Editing a minibinder against galactoside O-acetyltransferase

The target is galactoside O-acetyltransferase from Enterobacterales.

Target sequence: MLTYFLCNLAKSVKVPLARTLINSKNLSRKKRNRLLAKSGIAFQGESTVTVPFFYEFGQISIGHNVYINAGCVFLDNAAIKIGDNSLIGPNVTLSTVGHPCDPEKRNVELISAPITLGNNVWLGAGVVILPGVTIGENSIIAANSVVNADVPKNVMYAGAPAIFKRHL

Starting binder sequence: SREIERAYRQFSAAMREAGLEDLLDALAAAVAGSRSIREFDRALVAFLQRVGRGNPEKTADARRYDREARRQGVSFVDFLERQ

A model of the two together, with the target as the first chain:
């Protein structure tokens, strides 16, 4: 793994290279996290990022003891923050970016806003989080839900669009 | 020699892939005049120690891997590719 060894000598690694290496090589969790970090991702502690994994800019902060399952896509045109102990199911999309609904503006403007997940959040498999959403601590988003609005703490939301289901 | 030329091509290609193209002239100068693969490996390890000076863990890794490659009777570049 000559390229991996050389990447560790560089002070930073561009996202396309780091993304290619983590997804195409049999790297340990520690080696994967080191490449992700050199590309801009901030790890506050030990966490697991399972591959395949897609991100664009490295504007991602991951807390302690976070588990990100396989097939996730983080569109990080604006910042993405994931609080401690959060569990991210497989094939989850966190999209900080969108386009105007107006057909005349759609191809000339880009809308972006950050996504924040609190501590101990559980996103079920296939969840989609849209730009600017904050999910409060301890909350659960049921599998295959689409979240287009802030979710308070200690609740379960489900559906597309996701709506309140119960207090936890 | 053919072995030196192959090792140089492999290493320089990996440097480009890792985004270290700005160091390719320094690499070429560092390994110029090597007469054997062992001389090439020594020059390469010294080069890595110079460019990695701000990262002592990685300069120690280069020396450690060179010692292990010698113990196994393989070139430094071939050893790194096996890792």
């Amino acid at each position: 793994m000559l390229t991996y060894f050389l990447c560790n000598l560089a002070k930073s690694v561009k996202v396309p290279l780091a993304r290619t290496l983590i997804n195409s090589k049999n790297l340990s969790r520690k080696k994967r996290n080191r490449l992700l970090a050199k590309s801009g991702i901030a790890f506050q502690g030990e966490s697991t990022v399972t591959v395949p994994f897609f991100y664009e800019f490295g504007q991602i902060s991951i807390g302690h003891n976070v588990y990100i399952n396989a097939g996730c896509v983080f569109l990080d045109n604006a910042a993405i923050k994931i609080g401690d102990n959060s569990l991210i199911g497989p094939n989850v999309t966190l999209s900080t970016v969108g386009h105007p609904c107006d057909p005349e503006k759609r191809n000339v403007e880009l809308i972006s806003a950050p996504i924040t997940l609190g501590n101990n959040v559980w996103l079920g498999a296939g969840v989609v989080i849209l730009p600017g959403v904050t999910i409060g601590e301890n909350s659960i988003i049921a599998a295959n839900s689409v979240v287009n609005a802030d979710v308070p703490k200690n609740v379960m939301y489900a559906g597309a669009p996701a709506i309140f289901k119960r207090h936890l | 020699s053919r072995e030196i030329e192959r090792a140089y091509r492999q290493f320089s290609a990996a440097m480009r892939e890792a985004g270290l193209e700005d160091l390719l002239d320094a690499l070429a100068a560092a390994v110029a005049g090597s007469r054997s693969i062992r001389e090439f490996d020594r020059a390469l390890v010294a080069f890595l120690q110079r460019v990695g000076r701000g990262n002592p863990e990685k300069t120690a890794d280069a020396r450690r891997y060179d010692r292990e490659a010698r113990r196994q009777g393989v070139s430094f570049v071939d050893f790194l590719e096996r890792q």

All structures and binding outcomes here are computed predictions, and none has been tested by experiment.

1. The starting binder receives A62T and L80Y. Ala62 in helix 4 grazes target Phe5, while Leu80 in helix 5 rests against target Leu2 and Phe5 and forms a backbone hydrogen bond with Met1. Predicted affinity falls sharply, and both edits are dropped. No reliable bound arrangement emerges, so this trial alone cannot show which edit is responsible.

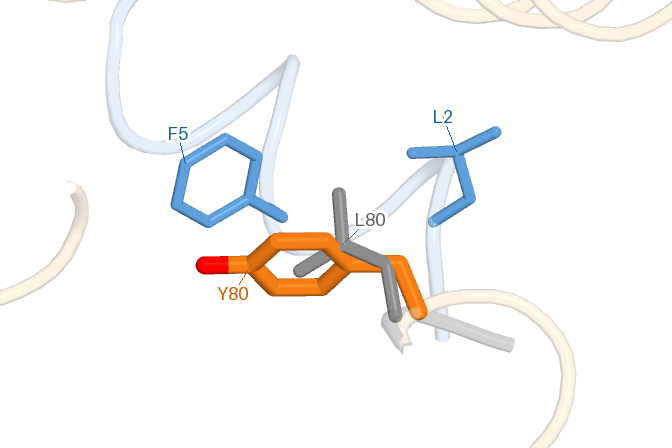
L80Y beside target Leu2 and Phe5, with the old side chain in gray, the new one in orange and target residues in blue. In every panel, a dashed line is a polar contact in that particular model; the text counts only contacts that most of the models share.

2. A18V and G54D are applied to the starting binder. Ala18 in helix 1 touches target Leu6 and Cys7, whereas the binder's loop residue Gly54 has no steady partner. The variant ranks better and becomes the best design so far. Val18 additionally reaches target Thr3 and Leu17, and binder Leu48 now meets target Phe5. Since Asp54 makes no lasting contact, fuller hydrophobic packing by valine is a plausible explanation, although the edits are not tested separately.

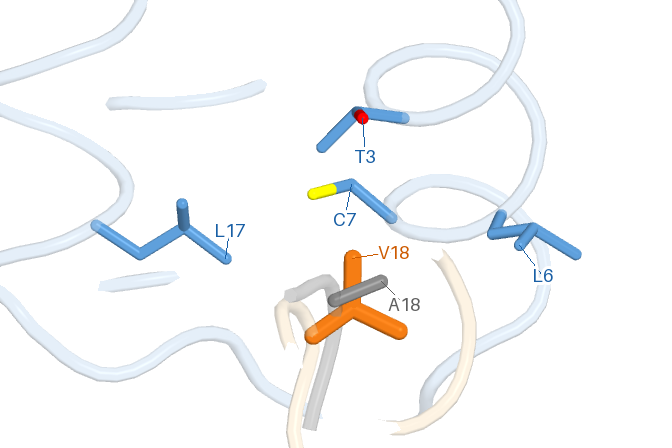
A18V with target Thr3, Leu6, Cys7 and Leu17.

3. V18W replaces the binder valine lying against target Leu6, Cys7 and Leu17. The calculation strongly disfavors it, and valine stays. The binder can no longer be placed with confidence, probably because the bulky indole exceeds the space between the helices.

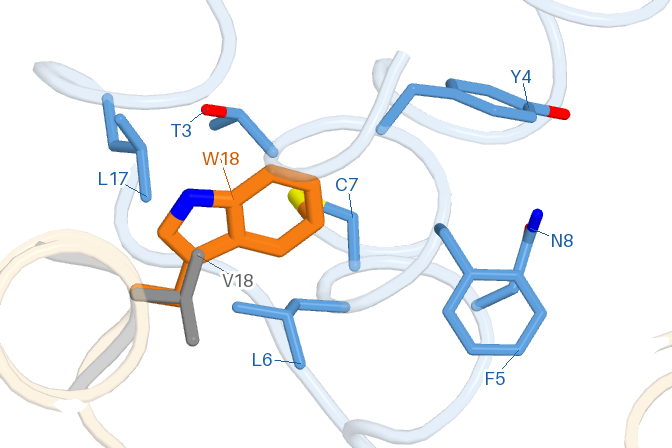
V18W with target residues Thr3 through Asn8 and Leu17.

4. F11L is paired with D66S. Phe11 in binder helix 1 contacts target Leu2 and Leu6, while Asp66 in binder helix 4 has no regular contact. Predicted affinity rises, and both edits are carried forward. Leu11 touches only target Leu6, and Ser66 stays out of the interface. Binder Met15 and Leu20 gain contact with target Leu6, and Leu20 also with Leu9. The smaller leucine may let its neighbors settle closer, though a contribution from D66S cannot be excluded.

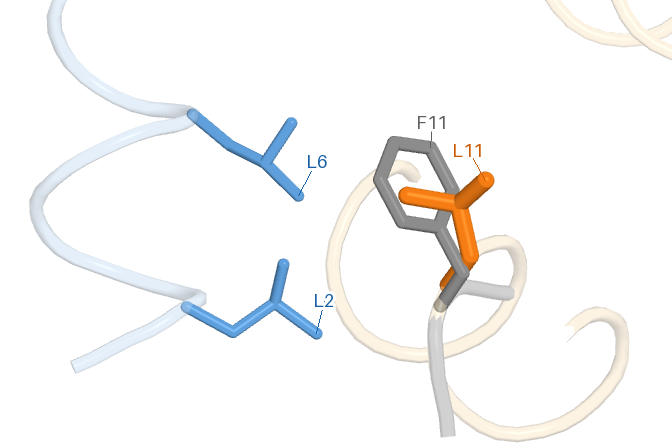
F11L with target Leu2 and Leu6.

5. K58R and A62V both alter binder helix 4, where Lys58 lies along target Asn8 and Leu9 and Ala62 only brushes Phe5. The pair is predicted to weaken binding and is discarded. Arg58 touches target Leu9 and hydrogen bonds to its backbone, and Val62 meets target Phe5. However, binder Leu20 loses target Leu6 and Leu9, which may outweigh those gains.

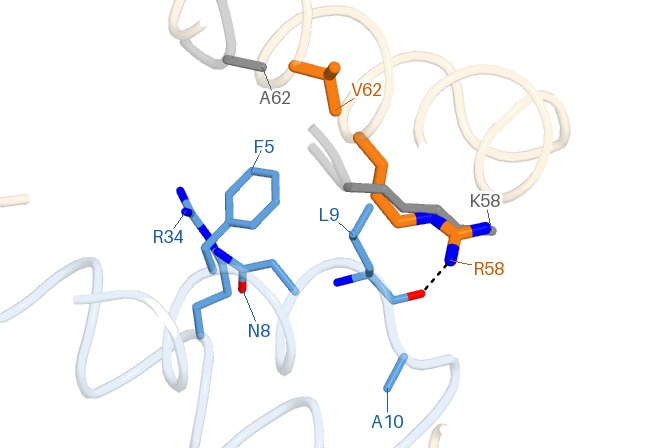
K58R and A62V with target Phe5, Asn8, Leu9, Ala10 and Arg34.

6. A14V in helix 1 and E81Y in helix 5 change two binder residues that touch target Leu2. The result ranks worse, so neither is kept. Both new residues retain that contact, Val14 adds target Thr3 and Leu6, and binder Phe76 meets target Phe5. These added contacts do not explain the decline.

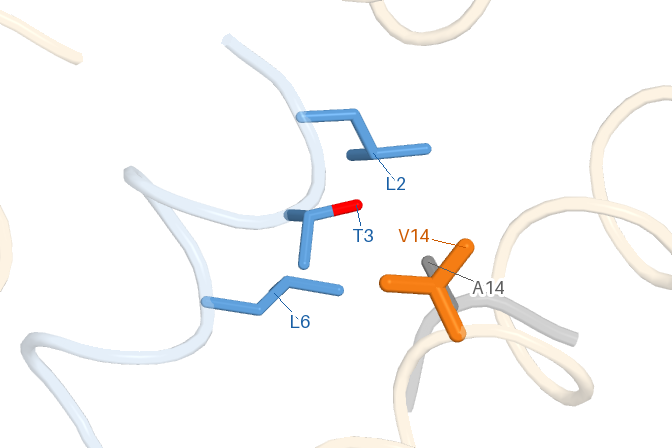
A14V with target Leu2, Thr3 and Leu6.

7. A62Q is combined with L80I. Binder Ala62 skims target Phe5, while Leu80 contacts target Leu2 and Phe5 and makes backbone hydrogen bonds with Met1 and Leu2. The variant is predicted to bind worse and is set aside. Binder Gln62 and Phe76 engage target Phe5. Ile80 keeps the side-chain contacts but loses the bond to target Leu2, whose backbone now bonds to binder Glu81. Isoleucine's branching near the main chain may disturb this pairing, but Gln62 could also be responsible.

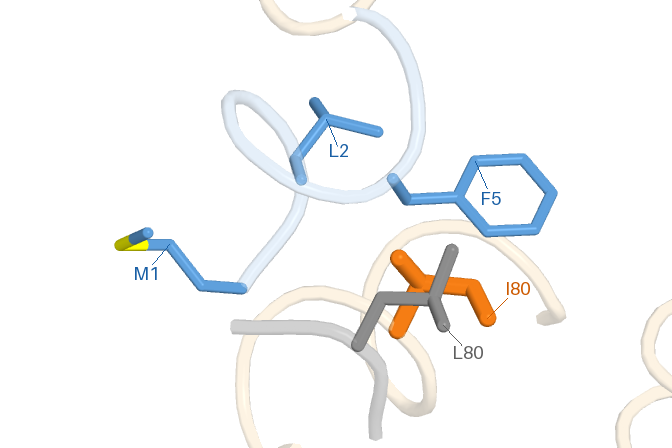
L80I with target Met1, Leu2 and Phe5.

8. The next edits are V18I and L48R. Binder Val18 sits against target Leu6, Cys7 and Leu17, and Leu48 in helix 3 against target Phe5. Predicted affinity falls steeply, and both are rejected. No dependable model of the complex results. A charge beside the aromatic ring could be costly, as could crowding at position 18, and the trial does not distinguish them.

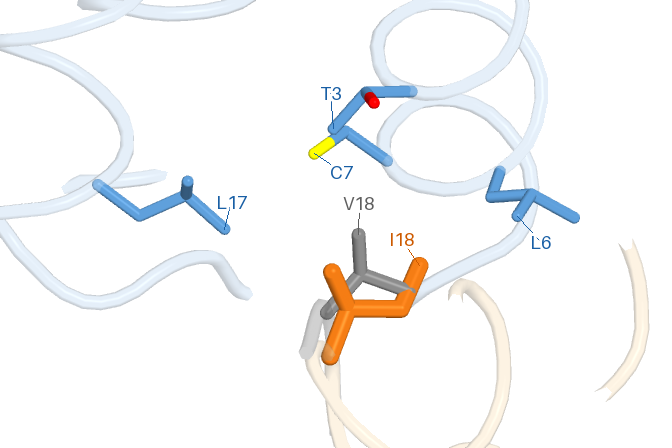
V18I with target Thr3, Leu6, Cys7 and Leu17.

9. A14R and A62W enlarge two binder alanines, the first touching target Leu2 and the second just reaching Phe5. The ranking is essentially unchanged, and the best design so far stands. Arg14 keeps target Leu2 and hydrogen bonds to Thr3, while Trp62 covers target Phe5 and Leu9. Binder Val51 and Gln83 gain target Leu9 and Met1, respectively. Meanwhile, binder Leu48 loses target Phe5, and the backbone bond to Met1 passes from binder Leu80 to Glu81. Gains and losses may cancel.

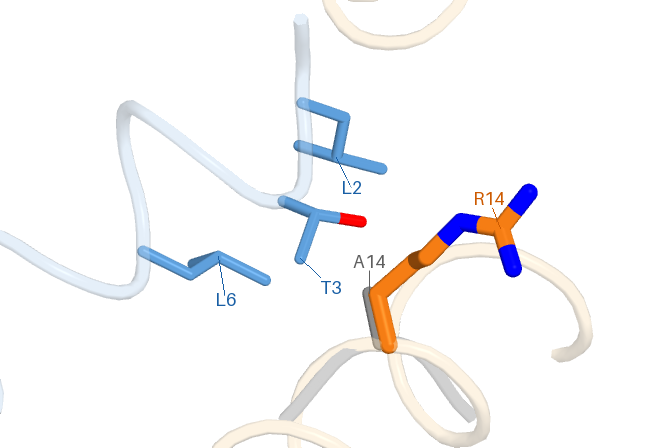
A14R with target Leu2, Thr3 and Leu6.

10. L11I exchanges the binder leucine touching target Leu6 for its isomer. The edit is disfavored by the calculation, and leucine remains. Ile11 reaches target Leu2 as well as Leu6, but binder Leu20 loses target Leu6 and Leu9, and binder Leu48 loses target Phe5. Side-chain shape here seems to affect how well other helices sit on the target.

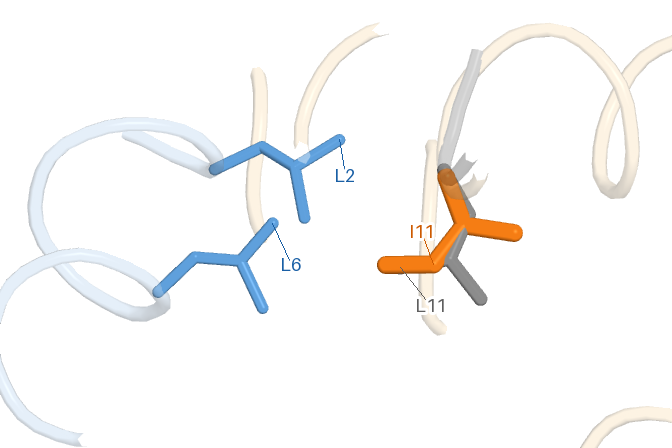
L11I with target Leu2 and Leu6.

11. T59L accompanies E81M. Thr59 in binder helix 4 scarcely reaches target Leu9, and Glu81 leans on target Leu2. This variant ranks worse and is not retained. Leu59 finds no steady partner, Met81 still touches target Leu2, and binder Ala62 settles onto target Phe5. The contacts offer no clear cause.

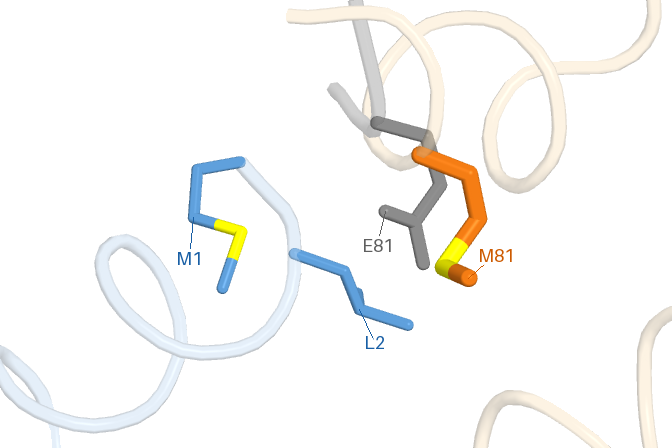
E81M with target Met1 and Leu2.

12. V51L and E57D are made together. Val51 in binder helix 3 lightly touches target Leu9, and Glu57 in helix 4 forms a salt bridge with target Arg34. Predicted affinity falls, and the pair is dropped. Neither new residue holds a target contact, and binder Leu20 loses target Leu6 and Leu9. Aspartate may be too short for the salt bridge, although its effect is not isolated.

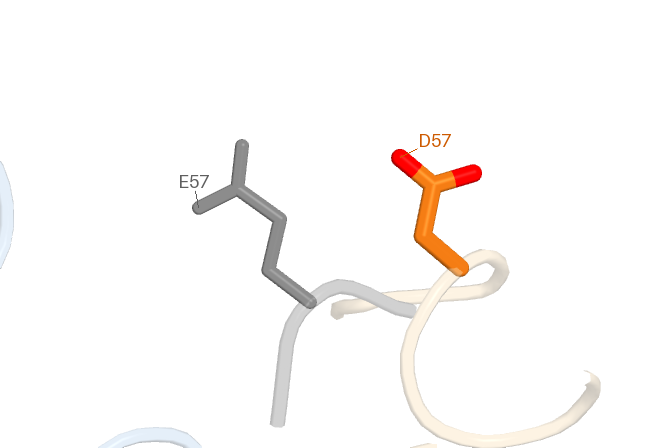
E57D, with the old binder laid onto the new pose and no target residue near enough to draw.

13. L80Y is now made alone, replacing the binder leucine that contacts target Leu2 and Phe5 and pairs with the backbone of Met1 and Leu2. The design ranks far worse, so Leu80 stays. The complex cannot be modelled confidently, perhaps because tyrosine is too large or polar for this site. This edit could by itself account for trial 1.

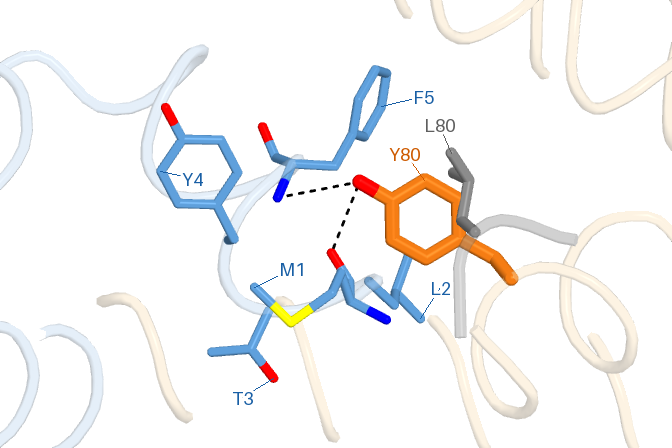
L80Y with target residues Met1 through Phe5.

14. Q10V and M15D modify binder helix 1, where Gln10 grazes target Leu2 and Met15 rests on target Leu6. Binding is predicted to weaken greatly, and neither edit is kept. The binder's placement becomes uncertain. A carboxylate facing hydrophobic Leu6 is a likely cause, though Q10V may contribute.

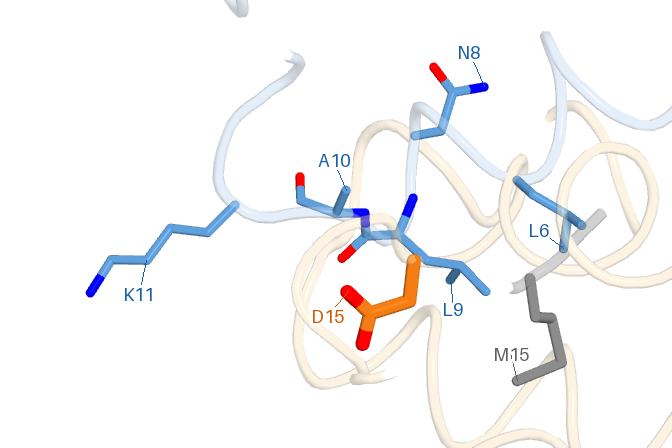
M15D, with the variant laid onto the earlier design's pose, beside target Leu6, Asn8, Leu9, Ala10 and Lys11.

15. E17A shortens a glutamate in binder helix 1 that lies against target Leu17. The variant is predicted to bind worse, and glutamate is retained. Ala17 hardly reaches that leucine, although binder Ala62 gains contact with target Phe5. Glutamate's methylene groups probably supply useful packing despite its charged tip.

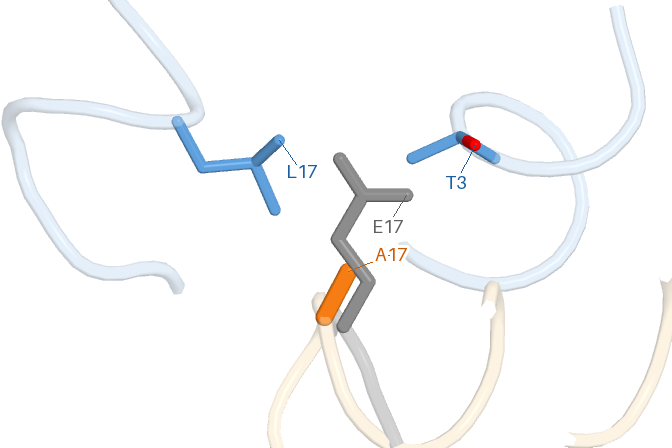
E17A with target Thr3 and Leu17.

16. A60V is tried with L80Y. Ala60 in binder helix 4 has no steady contact, while Leu80 touches target Leu2 and Phe5 and bonds to the backbone of Met1 and Leu2. The calculation heavily disfavors the pair, which is discarded. Val60 stays out of the interface, and Tyr80 touches target Met1, Leu2 and Phe5 without the backbone bonds. Binder Leu11, Val18 and Val51 gain target Leu2, Thr3 and Leu9, respectively, but this extra packing apparently cannot replace the lost pairing.

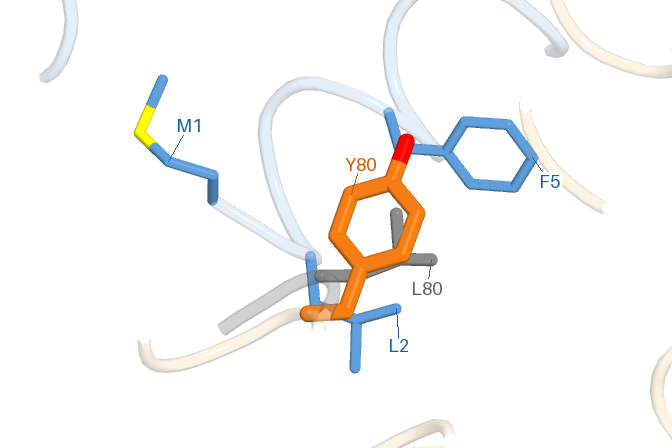
L80Y with target Met1, Leu2 and Phe5.

17. L20T changes the leucine in binder helix 2 that nestles against target Leu6, Leu9 and Ala10. Predicted affinity falls by a large margin, and leucine stays. Thr20 has no stable contact, and binder Met15 loses target Leu6, although binder Leu11 gains target Leu2 and binder Asn55 bonds to the backbone of target Asn8. Threonine is probably too short and polar for this hydrophobic patch.

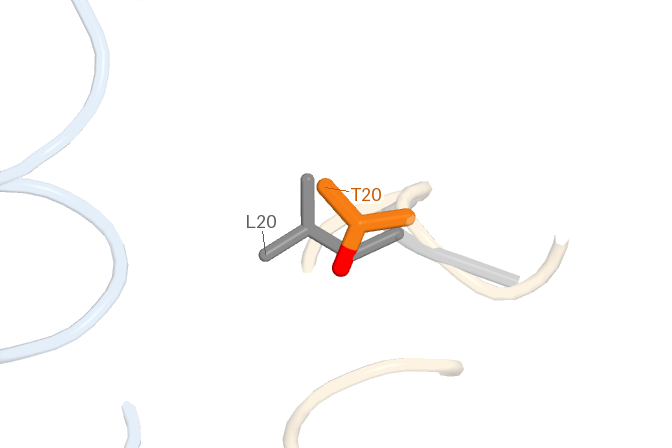
L20T, with the old binder laid onto the new pose and no target residue within drawing distance.

18. K58F puts an aromatic ring in place of the binder lysine beside target Asn8 and Leu9. The edit is predicted to strengthen binding and is kept. Phe58 preserves those contacts and adds target Phe5. Binder Val51 and Phe76 gain target Leu9 and Phe5, respectively, and binder Asn55 bonds to the backbone of target Asn8, while binder Leu11 loses target Leu6. The ring likely suits this largely nonpolar surface better than a positive side chain near target Arg34.

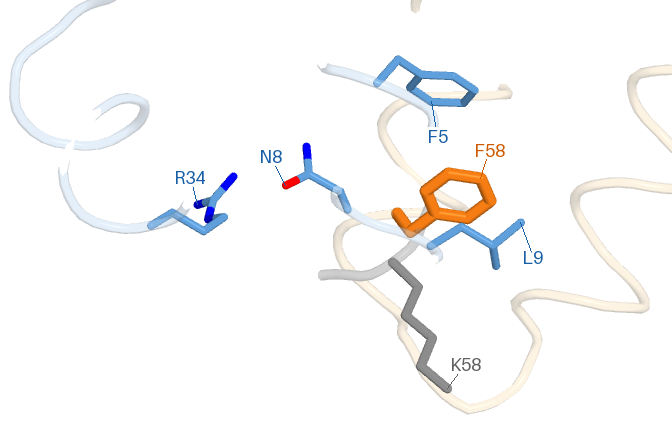
K58F with target Phe5, Asn8, Leu9 and Arg34.

The best design overall carries F11L, A18V, G54D, K58F and D66S. It ranks far better than the starting binder, and its interface is predicted with confidence.

Final binder sequence: SREIERAYRQLSAAMREVGLEDLLDALAAAVAGSRSIREFDRALVAFLQRVGRDNPEFTADARRYSREARRQGVSFVDFLERQ

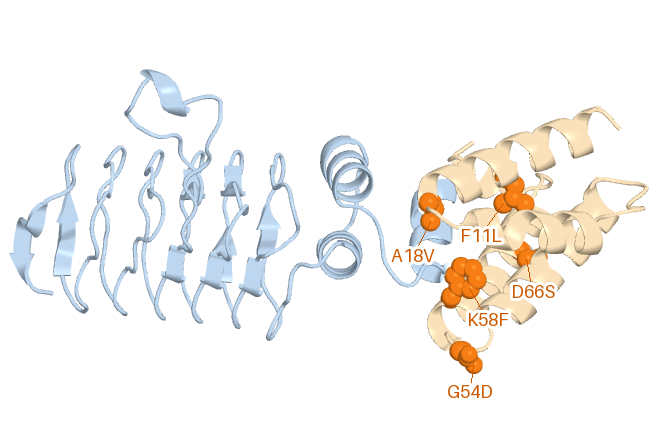
The final complex, with the target in pale blue, the binder in pale orange and side chains that differ from the start as orange spheres.

The predictions favor a binder that fits hydrophobic side chains around the target's N-terminal helix. Binder Ala14, Leu80 and Glu81 meet target Leu2, while binder Leu48, Phe58, Ala62, Tyr65, Phe76 and Leu80 surround target Phe5. Binder Met15, Val18, Leu20 and Val51 together cover target Leu6, Cys7, Leu9 and Ala10. Polar links complete the interface: binder Leu80 to the backbone of target Met1 and Leu2, binder Asn55 to that of target Asn8, and binder Glu57 to target Arg34.

Single edits give the clearest predicted preferences: phenylalanine over lysine at 58, leucine at 11, 20 and 80, valine over tryptophan at 18, and glutamate over alanine at 17. The calculations argue against large aromatics at 18 and 80, isoleucine at 11, and a short polar residue at 20. Paired edits suggest, less firmly, avoiding charge at 15 and 48 and keeping glutamate's reach at 57. Additional contacts alone do not ensure better predicted binding, especially when they displace existing packing or backbone hydrogen bonds.